# Editing an antibody Fv against an archaeal HTH iclR-type domain-containing protein

Our target is an HTH iclR-type domain-containing protein from Archaea: MLAIGGSGKDGYLDEIEERILRSLAAKPSSSISEIARELTVNRSTASKYLHVLRAKKRVHFRQIGPVKLWSLEEA

Our starting Fv, numbered sequentially along each chain, is: VH: EVQLLESGGGLEQPGGSLRLSCVVSGFDSNSYYANWVRQAPGKGLEWVAIIYSSGGSTYHADSVKGRFTISRDDSKNTLFLQMNNLRAEDTAVYYCTTLVYSASLGIYHFWGQGTLVTVSS VL: DIVMTQSPLSLPVSPGEPASISCRSTQSLLSGSNNYLDWYLQKPGQSPQLLIYLASNRASGVPDRFSGSGSGTYFTLKISRVEAEDFGVYYCVQMNFFPYTFGQGTKLEIK

In silico complex, binder last:
Amino acid sequence: MLAIGGSGKDGYLDEIEERILRSLAAKPSSSISEIARELTVNRSTASKYLHVLRAKKRVHFRQIGPVKLWSLEEA
Amino acid sequence: EVQLLESGGGLEQPGGSLRLSCVVSGFDSNSYYANWVRQAPGKGLEWVAIIYSSGGSTYHADSVKGRFTISRDDSKNTLFLQMNNLRAEDTAVYYCTTLVYSASLGIYHFWGQGTLVTVSS
Amino acid sequence: DIVMTQSPLSLPVSPGEPASISCRSTQSLLSGSNNYLDWYLQKPGQSPQLLIYLASNRASGVPDRFSGSGSGTYFTLKISRVEAEDFGVYYCVQMNFFPYTFGQGTKLEIK
Repeated sequence: MLAIGGSGKDGYLDEIEERILRSLAAKPSSSISEIARELTVNRSTASKYLHVLRAKKRVHFRQIGPVKLWSLEEA
Repeated sequence: EVQLLESGGGLEQPGGSLRLSCVVSGFDSNSYYANWVRQAPGKGLEWVAIIYSSGGSTYHADSVKGRFTISRDDSKNTLFLQMNNLRAEDTAVYYCTTLVYSASLGIYHFWGQGTLVTVSS
Repeated sequence: DIVMTQSPLSLPVSPGEPASISCRSTQSLLSGSNNYLDWYLQKPGQSPQLLIYLASNRASGVPDRFSGSGSGTYFTLKISRVEAEDFGVYYCVQMNFFPYTFGQGTKLEIK
């Protein structure tokens, strides 16, 4: 489920990437489930964009038990 | 020390064209999202267009859709706004802006100094 | 388009006094758990600078005398004690729906 504002279909995907970054700027870290809930998208969409952002070196995660906690990269 | 420098503004007639440029320095072209925002003389701010990372989607305000096109050339770290079929209401200072997100800096919003576009007969 | 309405449009204030500016949108800016409302300051002769993002978060380097609050359709920017460098025009902007739209601005000026 994609529940983001703004543009048409293609715009939703690009908006998710930016909204993830903006959300992570407001807090120290988040799980995939927290990000999915905050942006009102499913977990697989959140995971897809987190890994795209990680490949771009914009975010990283650390494993805390069974949970990955995602954070912004240093500038 | 991120810096943005707009250029390409000037005087043009209605129906004419201009191409604005914004040279971005101080970070990787894949690390930011870029916008054009304009301000008519003595007026408030108006969002014009956004381009997401290289190869990403673009969106334009309804007032410029079909006439203006935002683009980027990452080999030159340069953003563009192609402005066709200019109208008097397009007269404004045009700013390029970028957002950078990082753990140490949080959210940083960088703006250029602006370039003036004047459209009059 | 979402219309953003600021109040007041002009706010004369003496240094050291508090200031409060409101911003109302014609549609909710709450999406998920975030309010997509930012505040900017444009000082005389300068480009705008970000103060507050997601309604309540101060941007890096912004003094703690600035605070943002609100949710949904009504938002407030407060300055607890106005300083000389705070004068200028304040804008809210919604970033929940394209096109992104600004309020008309609030000029904070010396009383």

Every structure and binding outcome here is a computer prediction, not a measurement.

## Trial 1

From what the model says, H:Tyr33→Asp with H:Tyr101→Gln likely diminishes binding greatly. (H: and L: mark the binder's heavy and light chains; unprefixed residues are the target's.) Both tyrosines lie against Glu18 and Leu21, and H:Tyr101, in CDR-H3, also touches Leu72 and hydrogen-bonds to Glu18 and Arg22. The variant cannot be placed reliably, so we can only suspect that the rings are missed. The start remains our template, the best design so far.

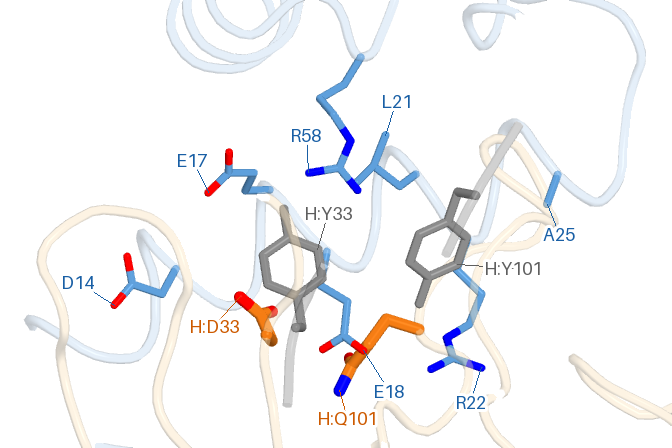
H:Tyr101→Gln and H:Tyr33→Asp overlaid on the template's pose, with old side chains gray, new ones orange, and target residues including Glu18 and Leu21 blue. In every panel, a dashed line is a polar contact in that particular model; the description keeps to bonds found in a majority of the models.

## Trial 2

What H:Ser57→His with H:Tyr101→Phe produces is essentially unaltered predicted binding. The histidine keeps a hydrogen bond to Asp14. Phenylalanine gives up the bonds to Glu18 and Arg22 but still covers Leu21, Arg22 and Leu72, suggesting that the ring matters more than its hydroxyl. We keep the template.

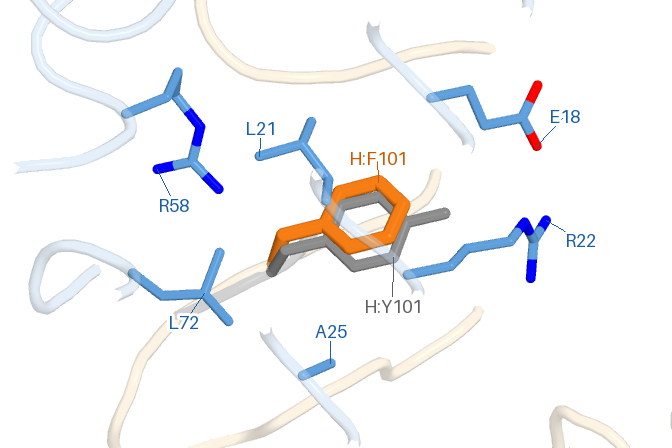
H:Tyr101→Phe beside Leu21, Arg22 and Leu72.

## Trial 3

Note that H:Ser102→Phe with L:Tyr100→His is expected to weaken the complex. In the template, the serine rests against Ala75, while L:Tyr100 has no consistent partner. Without a trustworthy pose for the variant, the contacts cannot tell us why.

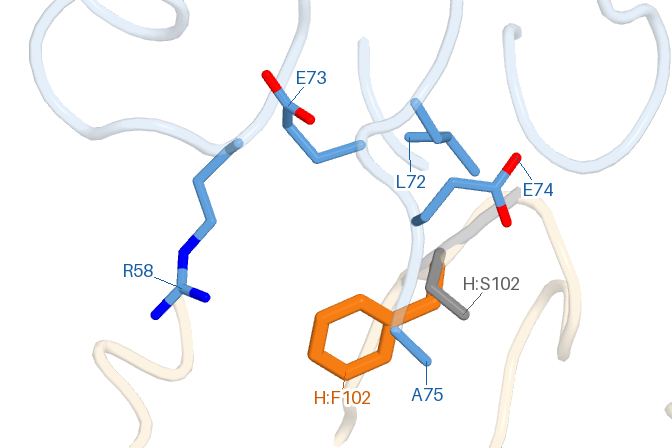
H:Ser102→Phe near Glu73, Glu74 and Ala75.

## Trial 4

For H:Tyr101→Lys with H:Ile107→Val, the modelled interface is likely far worse than the template's. The isoleucine only grazes Arg22 and Ala25, so suspicion falls on the lost tyrosine ring, although the variant's placement is uncertain.

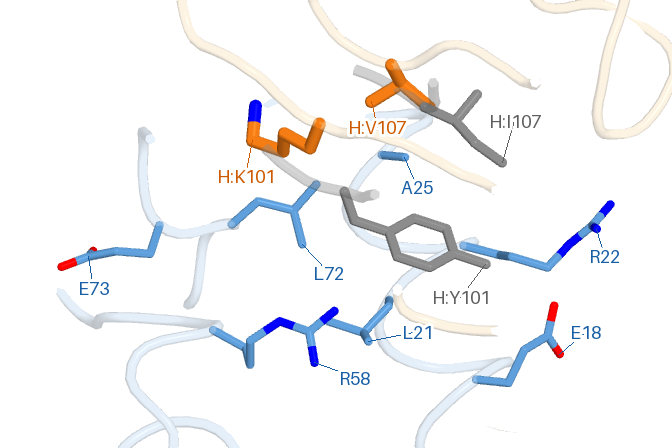
H:Tyr101→Lys and H:Ile107→Val with Glu18, Arg22 and Ala25.

## Trial 5

The predicted effect of H:Ile107→Leu on binding, judged against the template, is an improvement. Both isomers merely brush Arg22 and Ala25, so the contacts don't explain it; perhaps moving the branch point suits CDR-H3. We carry the leucine forward.

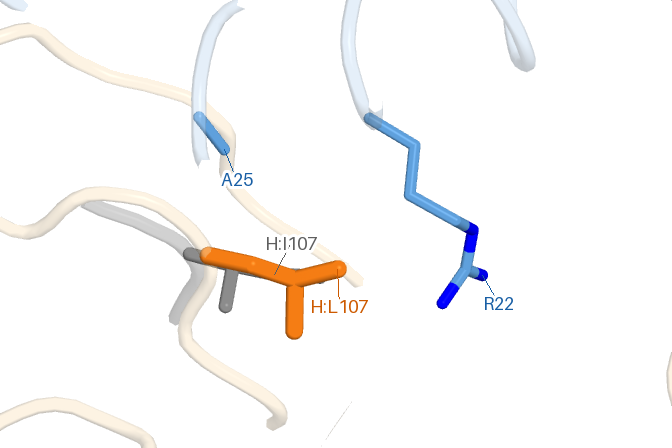
H:Ile107→Leu next to Arg22 and Ala25.

## Trial 6

According to the model, H:Tyr52→Gln with L:Ser31→Ala likely diminishes binding sharply. In CDR-H2, the tyrosine spans Asp14, Glu15 and Glu18; glutamine reaches only the first two. In CDR-L1, alanine cannot keep serine's hydrogen bond to Arg19. The binder also shifts, and H:Ser57 loses a bond to Asp14. Either edit could be responsible.

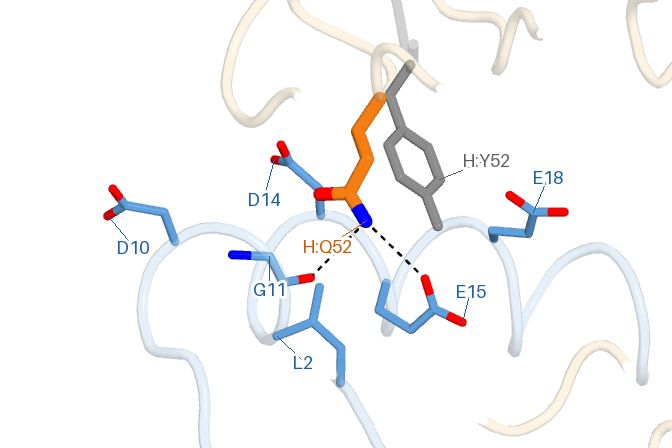
H:Tyr52→Gln among Asp14, Glu15 and Glu18.

## Trial 7

What L:Ser31→Val produces is weaker predicted binding. Here we see this position alone. The hydrogen bond to Arg19 goes, as do the L:Ser33 backbone bond to Glu38 and the L:Asp38 salt bridge to Arg22. A small polar residue probably helps seat the whole loop.

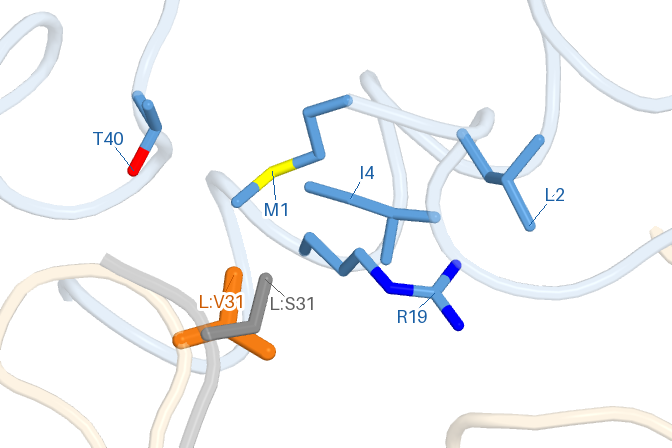
L:Ser31→Val near Arg19 and Thr40.

## Trial 8

Notice that H:Tyr101→Trp with L:Phe98→His is expected to weaken the complex substantially. Tryptophan retains Leu21 and Leu72 but lets go of Glu18 and Arg22, while position L:98 trades Gly5 for Ser7. The larger ring may fit poorly, though we cannot separate the edits.

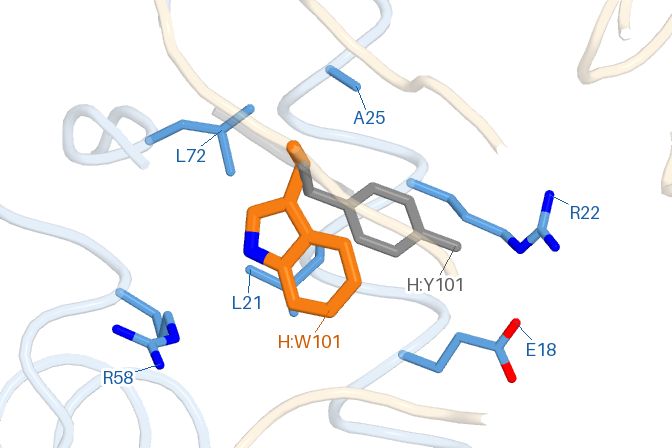
H:Tyr101→Trp with Glu18, Leu21, Arg22 and Leu72.

## Trial 9

With H:Ser29→Asn and H:Tyr33→Lys, both in CDR-H1, the computed interface is likely better than the template's. Neither old residue holds a steady contact in this template. The asparagine just skims Arg58, but lysine forms a salt bridge with Glu18, a plausible contributor. H:Tyr32 and H:Tyr52 also gain hydrogen bonds, to the Asp14 backbone and Glu18 respectively. Both edits join the template.

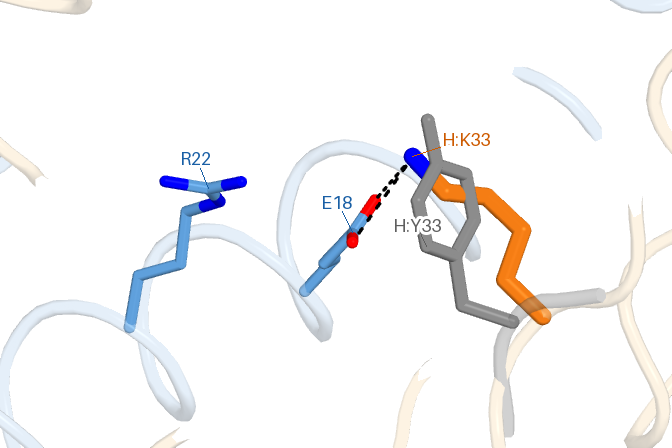
H:Tyr33→Lys beside Glu18 and Arg22.

## Trial 10

The effect of H:Leu99→Gly on predicted binding is a large reduction. Leucine hardly reaches Glu18 and Arg22, and glycine makes no lasting contact. So why the cost? The hydrogen bonds just gained by H:Tyr32 and H:Tyr52 disappear, suggesting that leucine's bulk supports the surrounding loops.

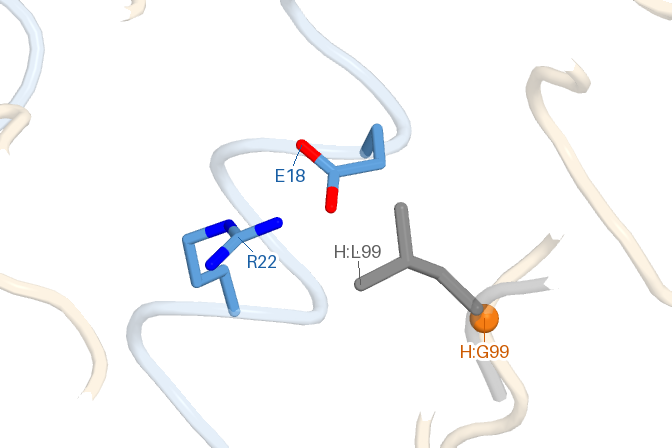
H:Leu99→Gly near Glu18 and Arg22.

## Trial 11

From what the model says, H:Tyr52→Lys with L:Phe98→His likely enhances binding. Lysine gives up tyrosine's hold on Glu18, lies against Leu13 and bonds to the Asp14 backbone. In CDR-L3, histidine exchanges Gly5 for Ser7 and Leu13 and hydrogen-bonds to Glu15, as L:Tyr100 now does too. These donors seem to suit this acidic stretch, although H:Tyr32 and H:Ser57 lose bonds to Asp14. We adopt both edits. Remember this histidine from trial 8? Tryptophan now looks the likelier culprit there.

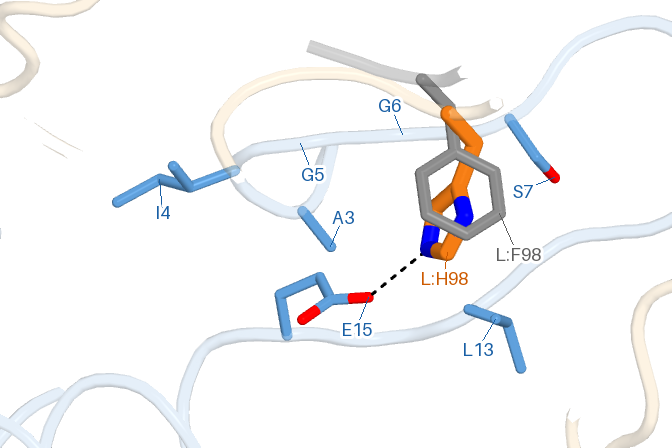
L:Phe98→His with Gly5, Ser7, Leu13 and Glu15.

## Trial 12

What H:Tyr101→Arg with L:Tyr100→Phe produces is much weaker modelled binding. No dependable pose emerges, so we reason from chemistry: arginine would replace the ring with a positive charge beside Arg22, and phenylalanine lacks the hydroxyl for bonding to Glu15.

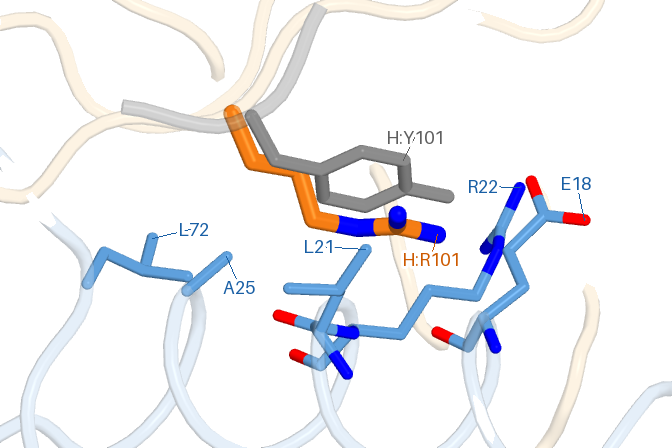
H:Tyr101→Arg overlaid on the template's pose, near Glu18, Leu21 and Arg22.

## Trial 13

Note that H:Tyr32→Glu is expected to leave the complex about as stable as before. Glutamate preserves the packing against Glu18 and Leu21 and gains a salt bridge to Arg58, but a hydrogen bond to Glu17 becomes a meeting of like charges. The effects may cancel, and the template stands.

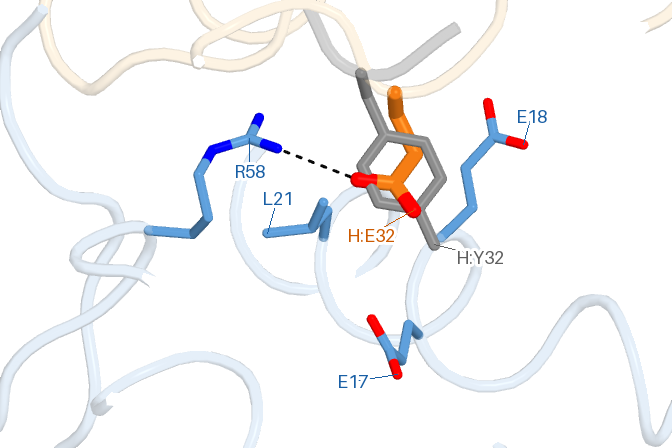
H:Tyr32→Glu among Glu17, Glu18, Leu21 and Arg58.

## Trial 14

For H:Leu99→Tyr with H:Tyr101→Lys, the predicted interface is likely much poorer than the template's. The new tyrosine bonds to Arg22, and lysine pairs with Glu18. Yet position H:101 loses Arg22 and Leu72, and CDR-H1 sheds contacts with Glu17, Arg58 and Ala75. A salt bridge appears to be no substitute for the ring, though H:Tyr99 may share the blame.

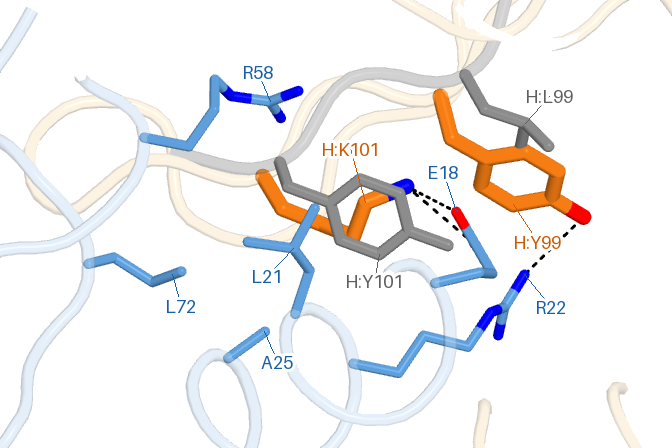
H:Tyr101→Lys and H:Leu99→Tyr with Glu18, Arg22 and Leu72.

## Trial 15

The computed effect of L:Ser31→Ile with L:Asn96→Glu on binding is a reduction. Both original residues hydrogen-bond to Arg19. Their replacements lean against it, and glutamate adds a salt bridge, but the L:Met95 backbone bond to it also goes. Arg19 may prefer well-placed hydrogen bonds to an opposite charge.

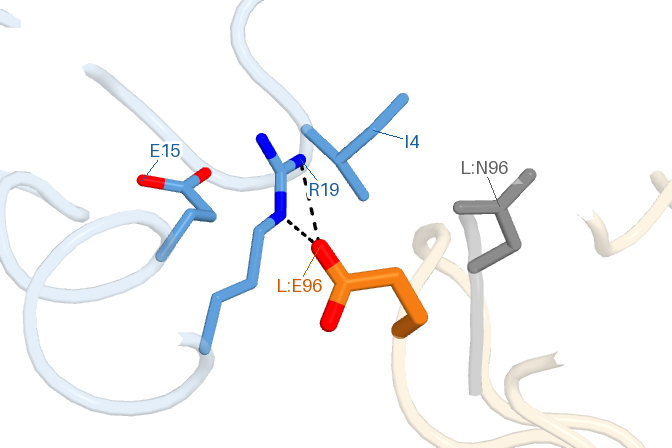
L:Asn96→Glu beside Ile4, Glu15 and Arg19.

## Trial 16

Going by the model, H:Tyr32→Glu with L:Tyr100→Arg likely has little effect on binding. Glutamate pairs with Lys56 and Arg58, but loses tyrosine's packing and sits near Glu17. Arginine turns a hydrogen bond with Glu15 into a salt bridge, but approaches Arg19. Repulsion plausibly offsets attraction, and neither edit is kept.

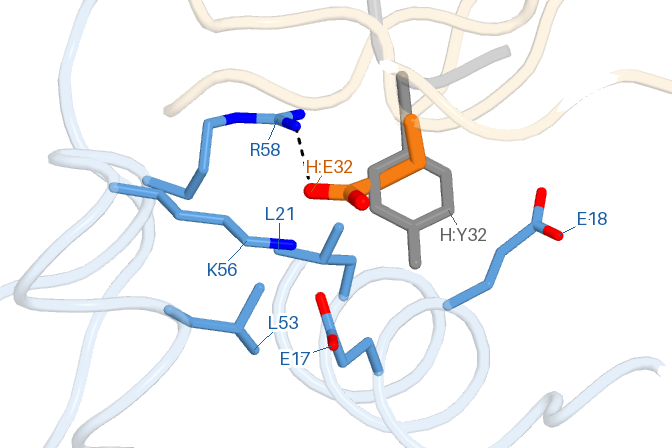
H:Tyr32→Glu near Glu17, Lys56 and Arg58.

## What this target wants

Our best design carries H:Ser29→Asn, H:Tyr33→Lys, H:Tyr52→Lys, H:Ile107→Leu and L:Phe98→His. It has a confidently modelled interface and is predicted to bind far better than the start: VH: EVQLLESGGGLEQPGGSLRLSCVVSGFDNNSYKANWVRQAPGKGLEWVAIIKSSGGSTYHADSVKGRFTISRDDSKNTLFLQMNNLRAEDTAVYYCTTLVYSASLGLYHFWGQGTLVTVSS VL: DIVMTQSPLSLPVSPGEPASISCRSTQSLLSGSNNYLDWYLQKPGQSPQLLIYLASNRASGVPDRFSGSGSGTYFTLKISRVEAEDFGVYYCVQMNFHPYTFGQGTKLEIK

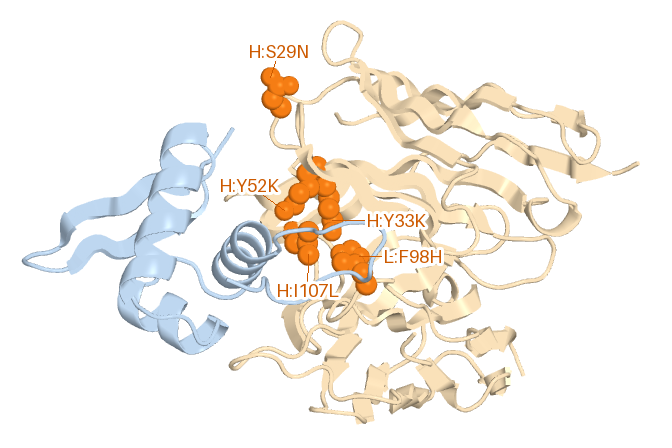
The final complex, with the target pale blue, the binder pale orange, and side chains that differ from the start as orange spheres.

So what do the predictions favor? First, tyrosine or phenylalanine at H:101, lying across Leu21, Arg22 and Leu72. Every variant with glutamine, lysine, arginine or tryptophan there fares far worse, though always alongside another edit. Nearby, they favor leucine at H:99 and H:107, perhaps for loop shape.

Second, they favor positive charges and hydrogen-bond donors facing Asp14, Glu15 and Glu18: lysines at H:33 and H:52 and histidine at L:98, each introduced as part of a pair.

Third, they favor keeping the small polar L:Ser31 and L:Asn96 around Arg19, and the L:Asp38 salt bridge to Arg22.

Finally, they argue against glycine at H:99 and hydrophobic residues at L:31, and suggest little gain from a salt bridge that also brings like charges together.